Biochemist: The target is a tail assembly chaperone from Lactobacillaceae: MLKLDLRNKDGKVEHFQETFVPALKLIEGLKLTPENFPDLDESDWMEKNAEFMASCFEDKSVTKQRILDGVAAWDFNKVFNTFNQQLFGIDPKKVAASESAEKKH

The starting nanobody, numbered sequentially along its chain, is: QVQLQESGGGLVQAGGSLRVSCAASGRTLSFLNIAWFRQAPGKEREFLAAMSVGGKAYYGDSVRGRFTISRDYAKNSVDLQLDGLRPEDTAVYYCAANFGNFSLSSESNYYYWGQGTQVTVSS

Structure prediction before any mutation:
């Protein structure tokens, strides 16, 4: 399950979740590397990371801009890392299954 | 919860070599950018090397050619080989990790940190 909490313009926290995220998102996330995007600076990376998080939601109200507006500046690194910890499933059983599938190819 | 564990620190004579290793909980190294930093007493933390999740190595200028970052698949670790050690390499060596791909040399971009391992180089 993928969770994200975003503050709206009224100061209230809205709760978003996804119970199904395609495995393609794992591939897309793993390709977000400095060697694949050598010209991005820190602000470009913040936008790229917010765009990636938004792309994991079928709920189209979760956009890059919504995330950048709804996460406190001092929390962005924490929110992004917590998001990816959920997405990559830091669970020995899930991690082992992914590694086995990768080795077949 | 990602947890990082450094190992391999110790006392070594000048000109010697040492290998420090970083392991992550749950064998999650495949999904992380892993970096090595060091901090000597009274100094700011210094970037040494990073291994991107894509498998590419990046090095700080001061250690290029002496230190080598590599992935050890048998140990499921990211290691830093320290060659040609000098007394000025004496420091606590830290493993750091991040899922994101910010600048790999900036310590502020790393969310997860180990406790550090002491490397001491005697004359």
């Amino acid at each position: 399950m993928l969770k994200l909490d975003l503050r709206n313009k009224d100061g209230k926290v809205e709760h978003f979740q996804e119970t199904f995220v395609p495995a393609l998102k794992l591939i897309e996330g793993l390709k977000l590397t400095p060697e694949n995007f050598p010209d991005l600076d820190e602000s470009d990376w913040m936008e790229k990371n917010a765009e990636f998080m938004a792309s994991c939601f079928e709920d189209k109200s979760v956009t890059k801009q919504r995330i950048l507006d709804g996460v406190a500046a001092w929390d962005f690194n924490k929110v992004f890392n917590t998001f990816n910890q959920q997405l990559f499933g830091i669970d020995p059983k899930k991690v082992a299954a992914s590694e086995s599938a990768e080795k077949k190819h | 919860q990602v947890q990082l564990q450094e190992s391999g620190g110790g006392l070594v004579q000048a000109g010697g070599s040492l290998r420090v290793s970083c392991a992550a909980s749950g064998r999650t190294l495949s999904f992380l950018n892993i970096a090595w930093f060091r901090q000597a007493p009274g100094k700011e933390r210094e970037f040494l090397a990073a291994m991107s999740v894509g498998g590419k190595a990046y090095y700080g200028d001061s250690v290029r050619g002496r230190f080598t970052i590599s992935r050890d698949y048998a140990k499921n670790s990211v290691d830093l080989q320290l060659d040609g050690l000098r007394p000025e390499d004496t420091a606590v060596y830290y493993c750091a990790a991040n899922f994101g791909n910010f600048s790999l040399s900036s310590e502020s971009n790393y969310y997860y940190w180990g406790q550090g391992t002491q490397v001491t180089v005697s004359s």

Structural biologist: All the structures and binding outcomes here are computer predictions, not measurements.

Biochemist: Does N101G, in the nanobody's CDR3, make its association with the target less stable?

Structural biologist: No, the predicted association becomes more stable. N101 lies against target L32, T33, P34 and W45, hydrogen bonding to the L32 backbone and, through its own backbone, to W45. Glycine trades these for a backbone hydrogen bond to target N49, while binder V53 reaches target L30 and binder Y111 reaches target N77. Removing the side chain probably lets the loop settle more comfortably. This becomes the running best.

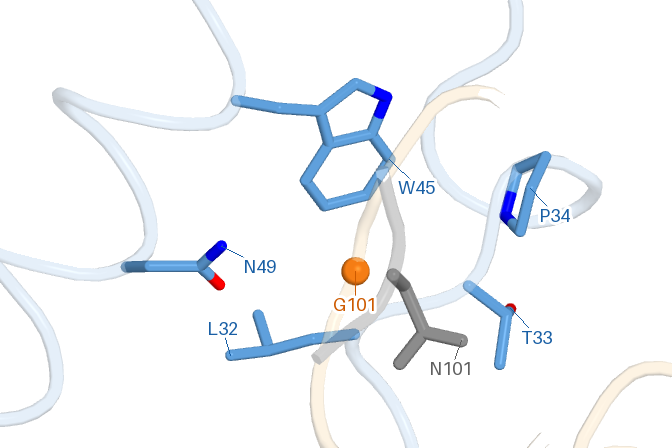
N101G near target L32, T33, P34, W45 and N49, with the old side chain gray, the new one orange and target residues blue. In every panel, a dashed line is a polar contact in that particular model; the discussion ignores those that don't recur across predictions.

Biochemist: Does S103R, further along CDR3, tend to improve or spoil binding?

Structural biologist: It seems to do neither in the prediction. Serine only grazes target W45, whereas arginine forms a salt bridge with target E42. An exposed ion pair may repay little more than the cost of displacing water and ordering a long side chain. We keep N101G alone.

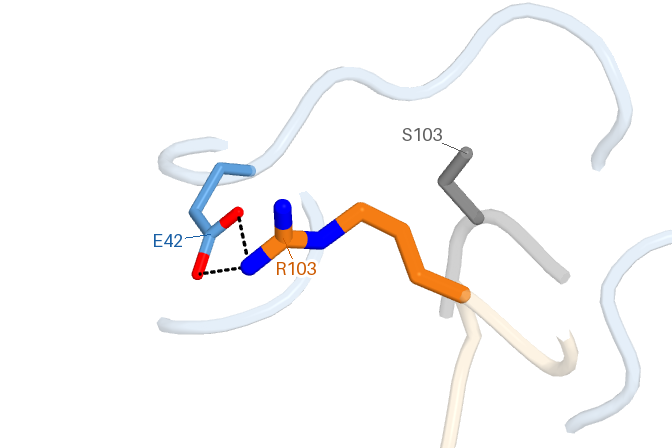
S103R beside target E42.

Biochemist: Say we engineer F31I into CDR1. Gain, loss, or no real change?

Structural biologist: No real change in predicted binding. Phenylalanine rests against target F88, and isoleucine touches both F88 and L30, though binder Y111 loses target N77. This greasy patch apparently accepts a branched aliphatic side chain as readily as a ring. The running best stands.

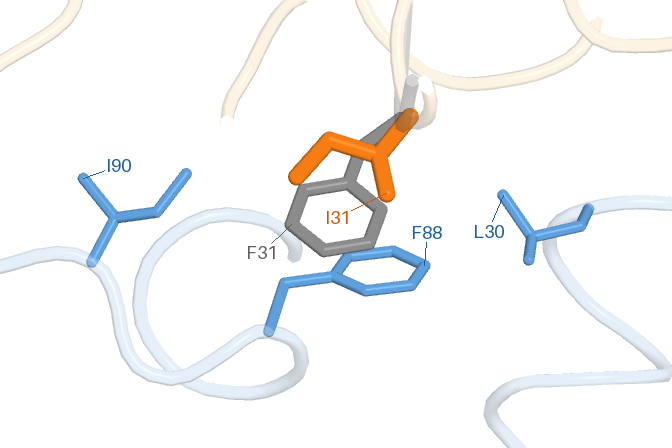
F31I with target L30, F88 and I90.

Biochemist: Does S30V/Y58F/Y112S, with a mutation in each CDR, destabilize the complex?

Structural biologist: Yes, the modelled complex is far less stable. Position 30 only brushes target L30 either way. Y58F removes the hydroxyl and the hydrogen bonds to target E35, leaving a ring against P34. Y112S gives up hydrogen bonds to target N81 and Q85, and serine finds no lasting partner. Losing polar anchors on both sides is a plausible cause, but no single mutation can be blamed. We discard all three.

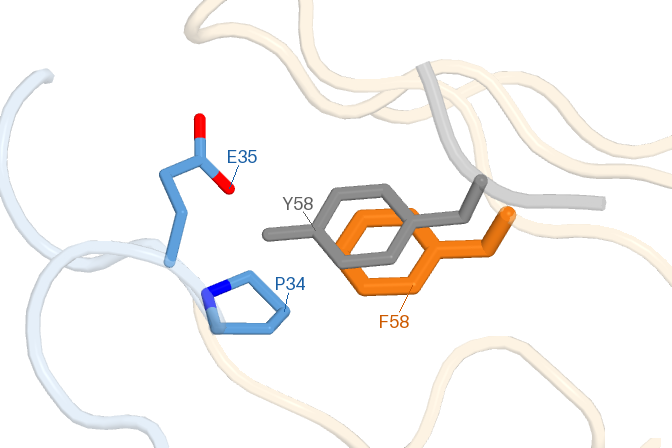
Y58F, one of the three mutations, near target P34 and E35.

Biochemist: Would G101P improve or spoil binding?

Structural biologist: It is predicted to spoil it badly. Proline touches target T33, P34 and W45, much as the original asparagine does, and glycine's backbone hydrogen bond to N49 disappears. Proline has no amide hydrogen and restricts the backbone. Taken together, the three residues suggest that freedom to fit closely matters more here than side-chain contact. Glycine stays.

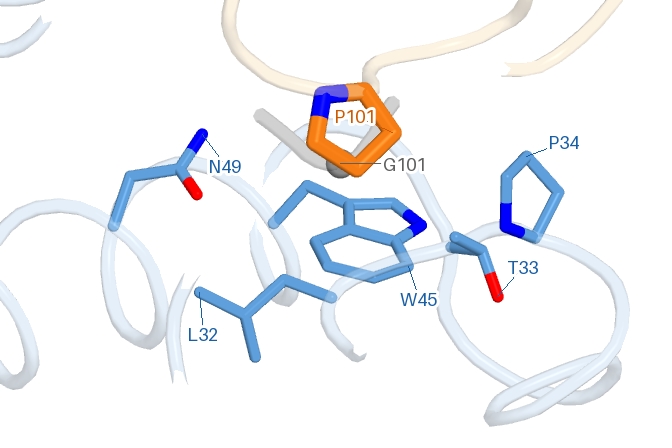
G101P among target L32, T33, P34, W45 and N49.

Biochemist: Suppose we put F102V next door in CDR3. Gain, loss, or neither?

Structural biologist: Neither, by the prediction. The ring makes only glancing contact with target P34 and W45, and valine does likewise, also skimming N49. With so little buried in this pose, there seems little to lose by shrinking it. The running best keeps F102.

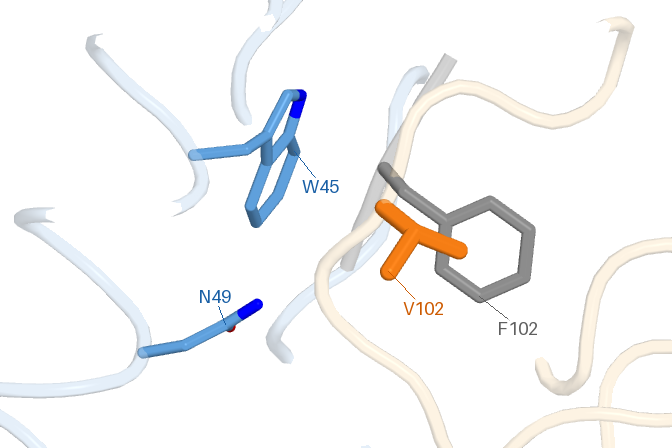
F102V near target W45 and N49.

Biochemist: Does V53T/K56H in CDR2, combined with Y112Q, make the association less stable?

Structural biologist: Yes, much less stable as computed. Threonine keeps valine's contact with target L30 and adds a hydrogen bond to its backbone. Histidine lies against target E35 as lysine does, but is much less likely to be charged. Glutamine loses tyrosine's hydrogen bonds to target N81 and Q85 and hardly reaches them. Both designs replacing Y112 fare poorly, which makes it a suspect, though neither isolates it. Nothing carries forward.

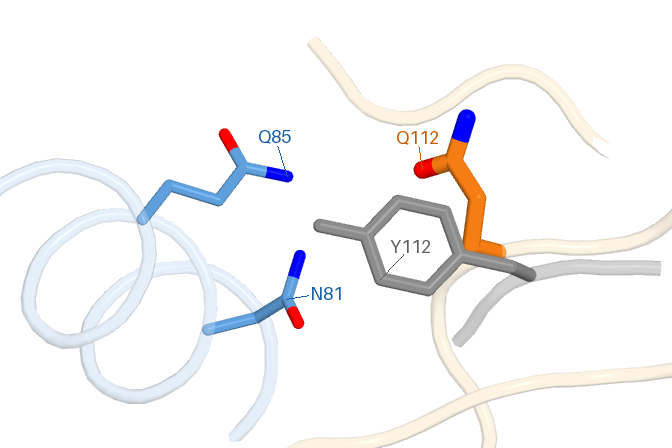
Y112Q, one of the three mutations, with target N81 and Q85.

Biochemist: Is S30A/F31P/S103D likely to help or harm binding?

Structural biologist: It harms predicted binding. Alanine skims target L30 as serine does, and proline still meets target F88, but aspartate loses serine's light touch on target W45. Binder T28, G101 and Y111 also let go of target I90, N49 and N77, respectively. Proline may distort CDR1, and aspartate may be repelled by target E42, but these effects can't be separated. The running best is unchanged.

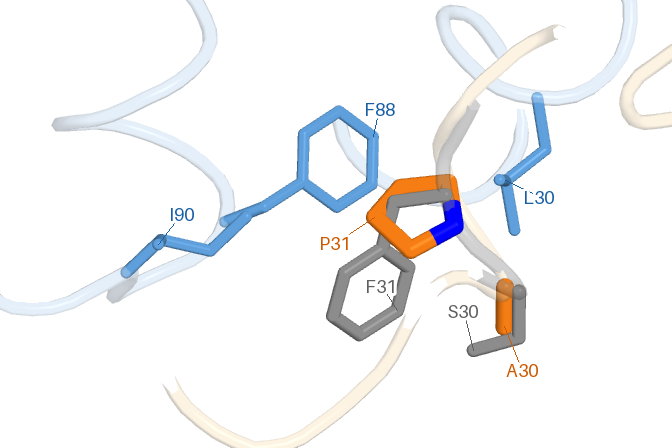
F31P and S30A near target L30, F88 and I90.

Biochemist: Say we make Y111D, toward the end of CDR3. Does binding gain, lose or hold?

Structural biologist: The prediction is a loss. Tyrosine spreads across target N77, K78 and N81. Aspartate retains only N81, albeit with a hydrogen bond, and binder F102 picks up N77. A short, charged group probably can't replace a broad surface lying along this helix. We keep the tyrosine.

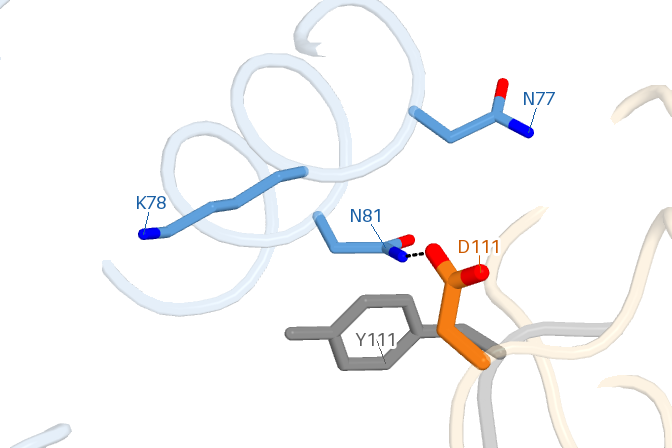
Y111D beside target N77, K78 and N81.

Biochemist: Does V53W leave the complex less stable?

Structural biologist: Yes, predicted stability falls. Valine touches only target L30, while tryptophan also reaches T33 and F88 and hydrogen bonds to the L30 backbone. But the nanobody shifts: its T28 and F99 come away from target I90, and its G101 loses the bond to target N49. The large ring seems to win local contacts at the expense of the wider fit, so valine remains.

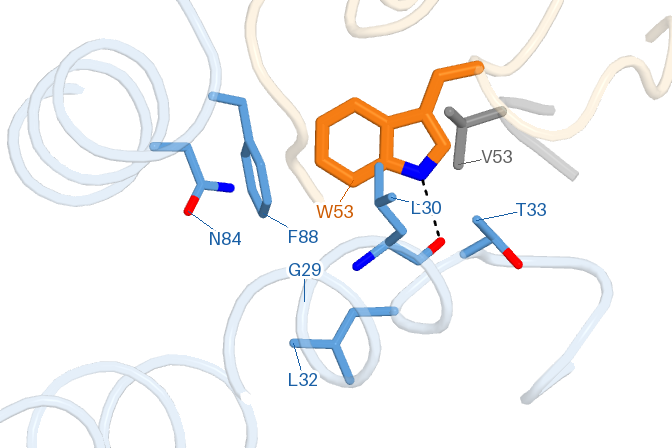
V53W amid target G29, L30, L32, T33, N84 and F88.

Biochemist: Does Y111P tend to strengthen or weaken binding?

Structural biologist: It weakens it in the model. Of tyrosine's partners, target N77, K78 and N81, proline holds only N81. Binder F102 and N109 pick up N77, evidently without compensating. Like aspartate, proline is probably too small to cover this surface, and it may also strain the loop. It is dropped.

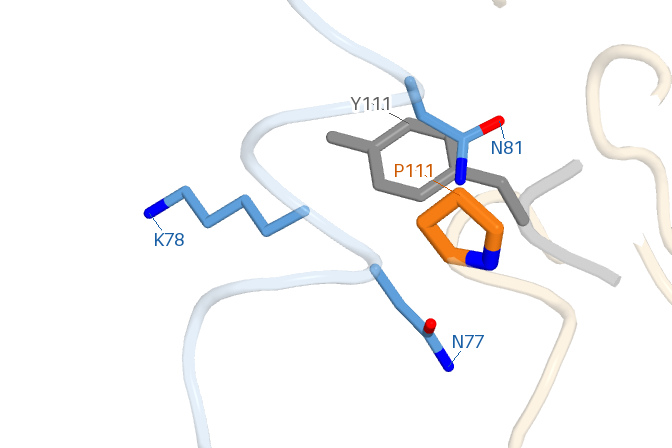
Y111P beside target N77, K78 and N81.

Biochemist: If we introduce G54Y in CDR2, is that a gain, a loss, or no real change?

Structural biologist: A large predicted loss. Glycine sits just within reach of target T33 and E35. With tyrosine the model finds no reliable binding arrangement, so there are no new contacts to interpret. The ring may lack room, or the turn may need glycine's flexibility. The running best still carries only N101G.

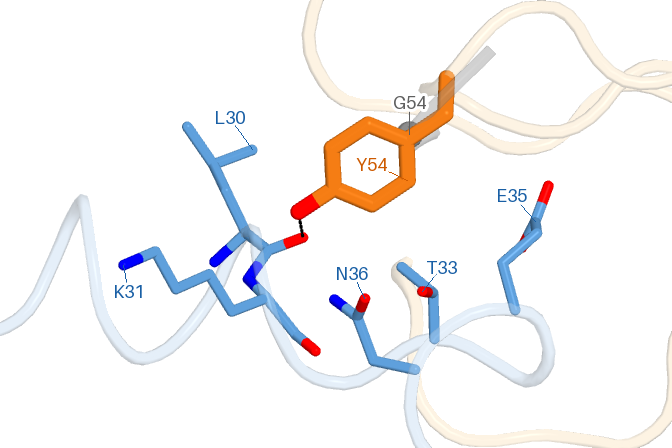
G54Y near target L30, K31, T33, E35 and N36.

Biochemist: Does F99L, in CDR3, make the association less stable?

Structural biologist: Yes, it is computed to be less stable. Phenylalanine spans target N81, N84, Q85, F88 and I90. Leucine keeps N84, Q85 and I90 and adds a backbone hydrogen bond to N84, but misses N81 and F88. The flat ring probably fills this site better, including the spot beside the target's own aromatic residue. F99 stays.

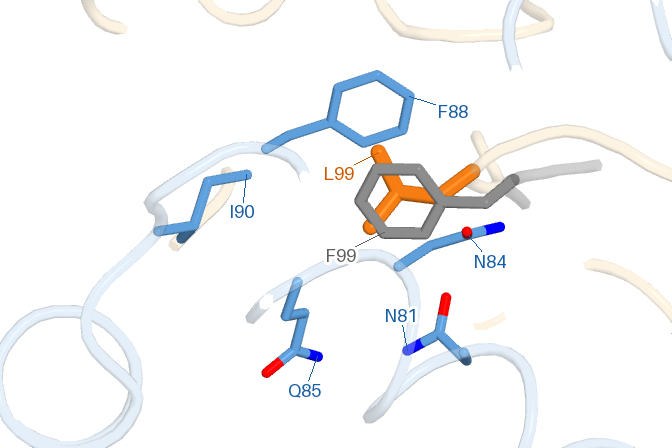
F99L among target N81, N84, Q85, F88 and I90.

Biochemist: Would F31I/S103R/Y111L improve or spoil binding?

Structural biologist: It is predicted to improve it. I31 adds target L30 to the F88 contact. R103 lies along target D41 and E42, where serine merely grazes W45. L111 trades target N77 and K78 for Q85, keeping N81. Elsewhere, binder Q1 and Y58 gain target K93 and P34, while binder T28 loses target I90.

F31I and S103R are each neutral alone, but Y111L is never tried alone, so the gain could come from it or from the combination. All three join N101G in the running best.

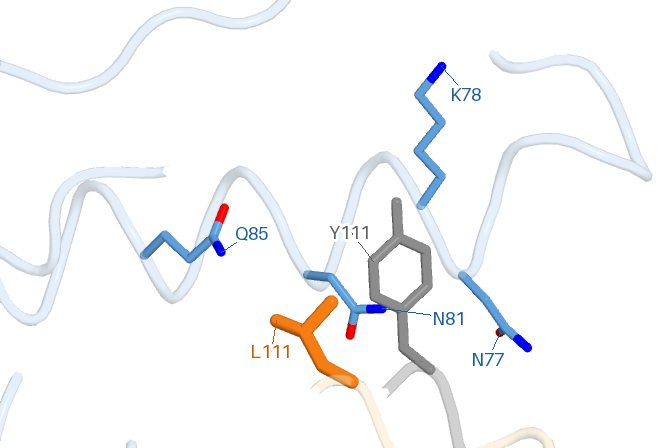
Y111L, one of the three mutations, with target N77, K78, N81 and Q85.

Biochemist: Say we add Y110F in CDR3. Gain, loss, or no real change?

Structural biologist: A loss in predicted binding. Tyrosine has no persistent target contact, and phenylalanine only brushes target N77. Around it, binder N98 loses its hydrogen bond to target N81, while the backbones of binder F99 and S108 gain bonds to N81 and N77. These contacts don't explain the decline, though the hydroxyl might help shape the loop. We retain Y110.

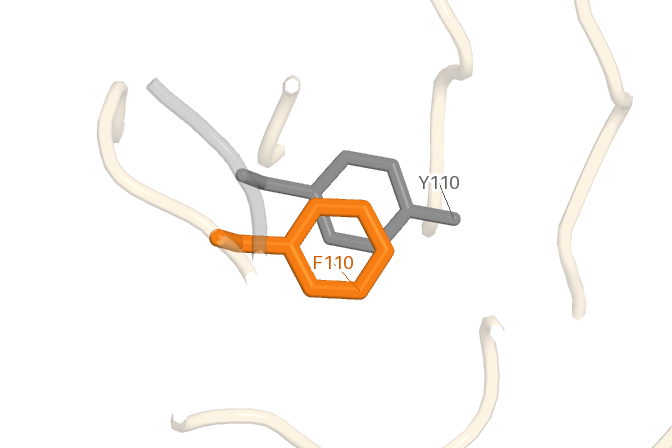
Y110F, with no target residue close enough to be drawn.

Biochemist: Does N98T, near the start of CDR3, destabilize the association?

Structural biologist: No, the predicted association becomes more stable. Asparagine hydrogen bonds to target N81, which threonine scarcely touches. Binder R103 exchanges target D41 for W45, and binder I31 leaves target L30. The contacts offer no clear reason for the gain; perhaps the branched side chain supports a better loop shape. N98T enters the running best.

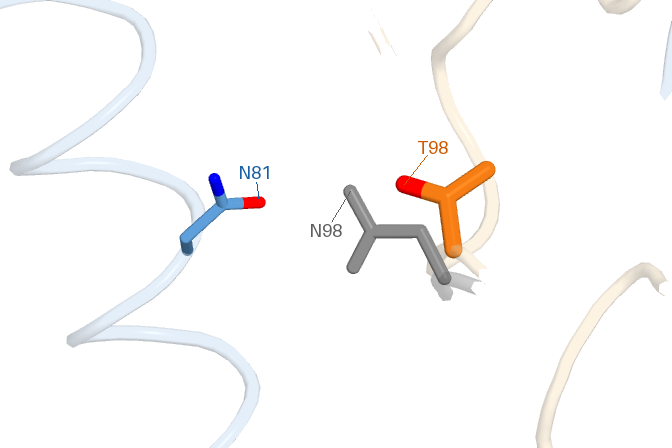
N98T beside target N81.

Biochemist: Does L111F tend to improve or spoil binding?

Structural biologist: Apparently neither, as modelled. Leucine now touches just target N81, while phenylalanine covers N77, K78 and N81, as tyrosine does in earlier designs. The extra contact brings no clear benefit, suggesting that a sizeable hydrophobic side chain suffices, with or without a ring. We keep leucine.

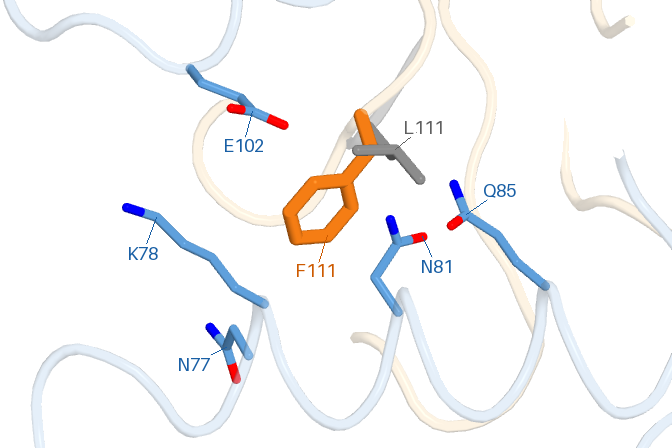
L111F with target N77, K78, N81, Q85 and E102.

Biochemist: Suppose we make R103K. Gain, loss, or no real change?

Structural biologist: No real change is predicted. Arginine rests against target E42 and W45, and lysine keeps only E42, while binder Y112 gains target V95. Both offer a long, positive side chain beside an acidic patch, which may make them interchangeable. Arginine stays.

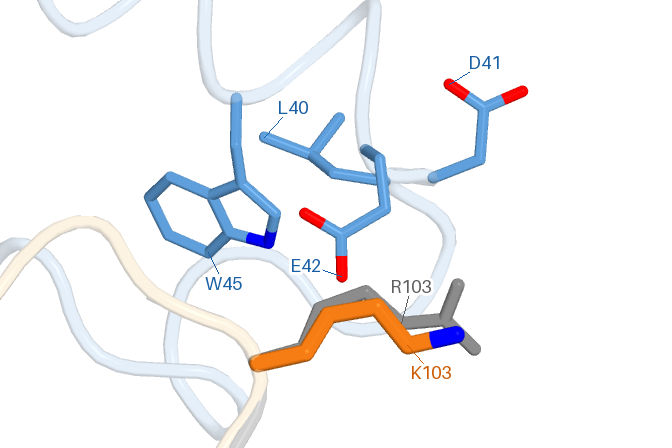
R103K near target L40, D41, E42 and W45.

Biochemist: Which design is best overall?

Structural biologist: The one carrying F31I/N98T/N101G/S103R/Y111L. It is predicted to bind far better than the start, with a confidently modelled interface: QVQLQESGGGLVQAGGSLRVSCAASGRTLSILNIAWFRQAPGKEREFLAAMSVGGKAYYGDSVRGRFTISRDYAKNSVDLQLDGLRPEDTAVYYCAATFGGFRLSSESNYLYWGQGTQVTVSS

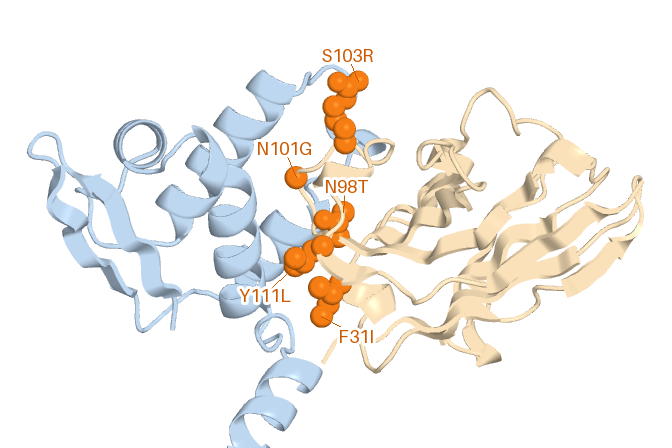
The whole final complex, with the target pale blue, the binder pale orange and side chains that differ from the start as orange spheres.

Biochemist: What does this target want from a binder?

Structural biologist: The predictions favor hydrophobic cover for target F88 and I90, supplied by binder F99 and I31, with V2 also meeting I90. Position 99 prefers its ring to leucine, while 31 accepts isoleucine or phenylalanine. They also favor glycine at binder 101, whose backbone hydrogen bonds to target L32 and N49, and threonine over asparagine at 98.

Binder S52 and Y58 hydrogen bond to target E35, and binder Y112 to target Q85. Both tyrosines look worth keeping, although they are only ever changed alongside other residues. Binder 111 suits a sizeable hydrophobic residue against target N81. Binder 103 accepts arginine or lysine by target E42, though positive charge alone brings no clear gain, and 102 tolerates valine.

The predictions argue against large rings at binder 53 and 54, proline at 101, aspartate or proline at 111, and removing the hydroxyl of Y110. Extra contacts appear to help little when they disturb how the loops sit on the target.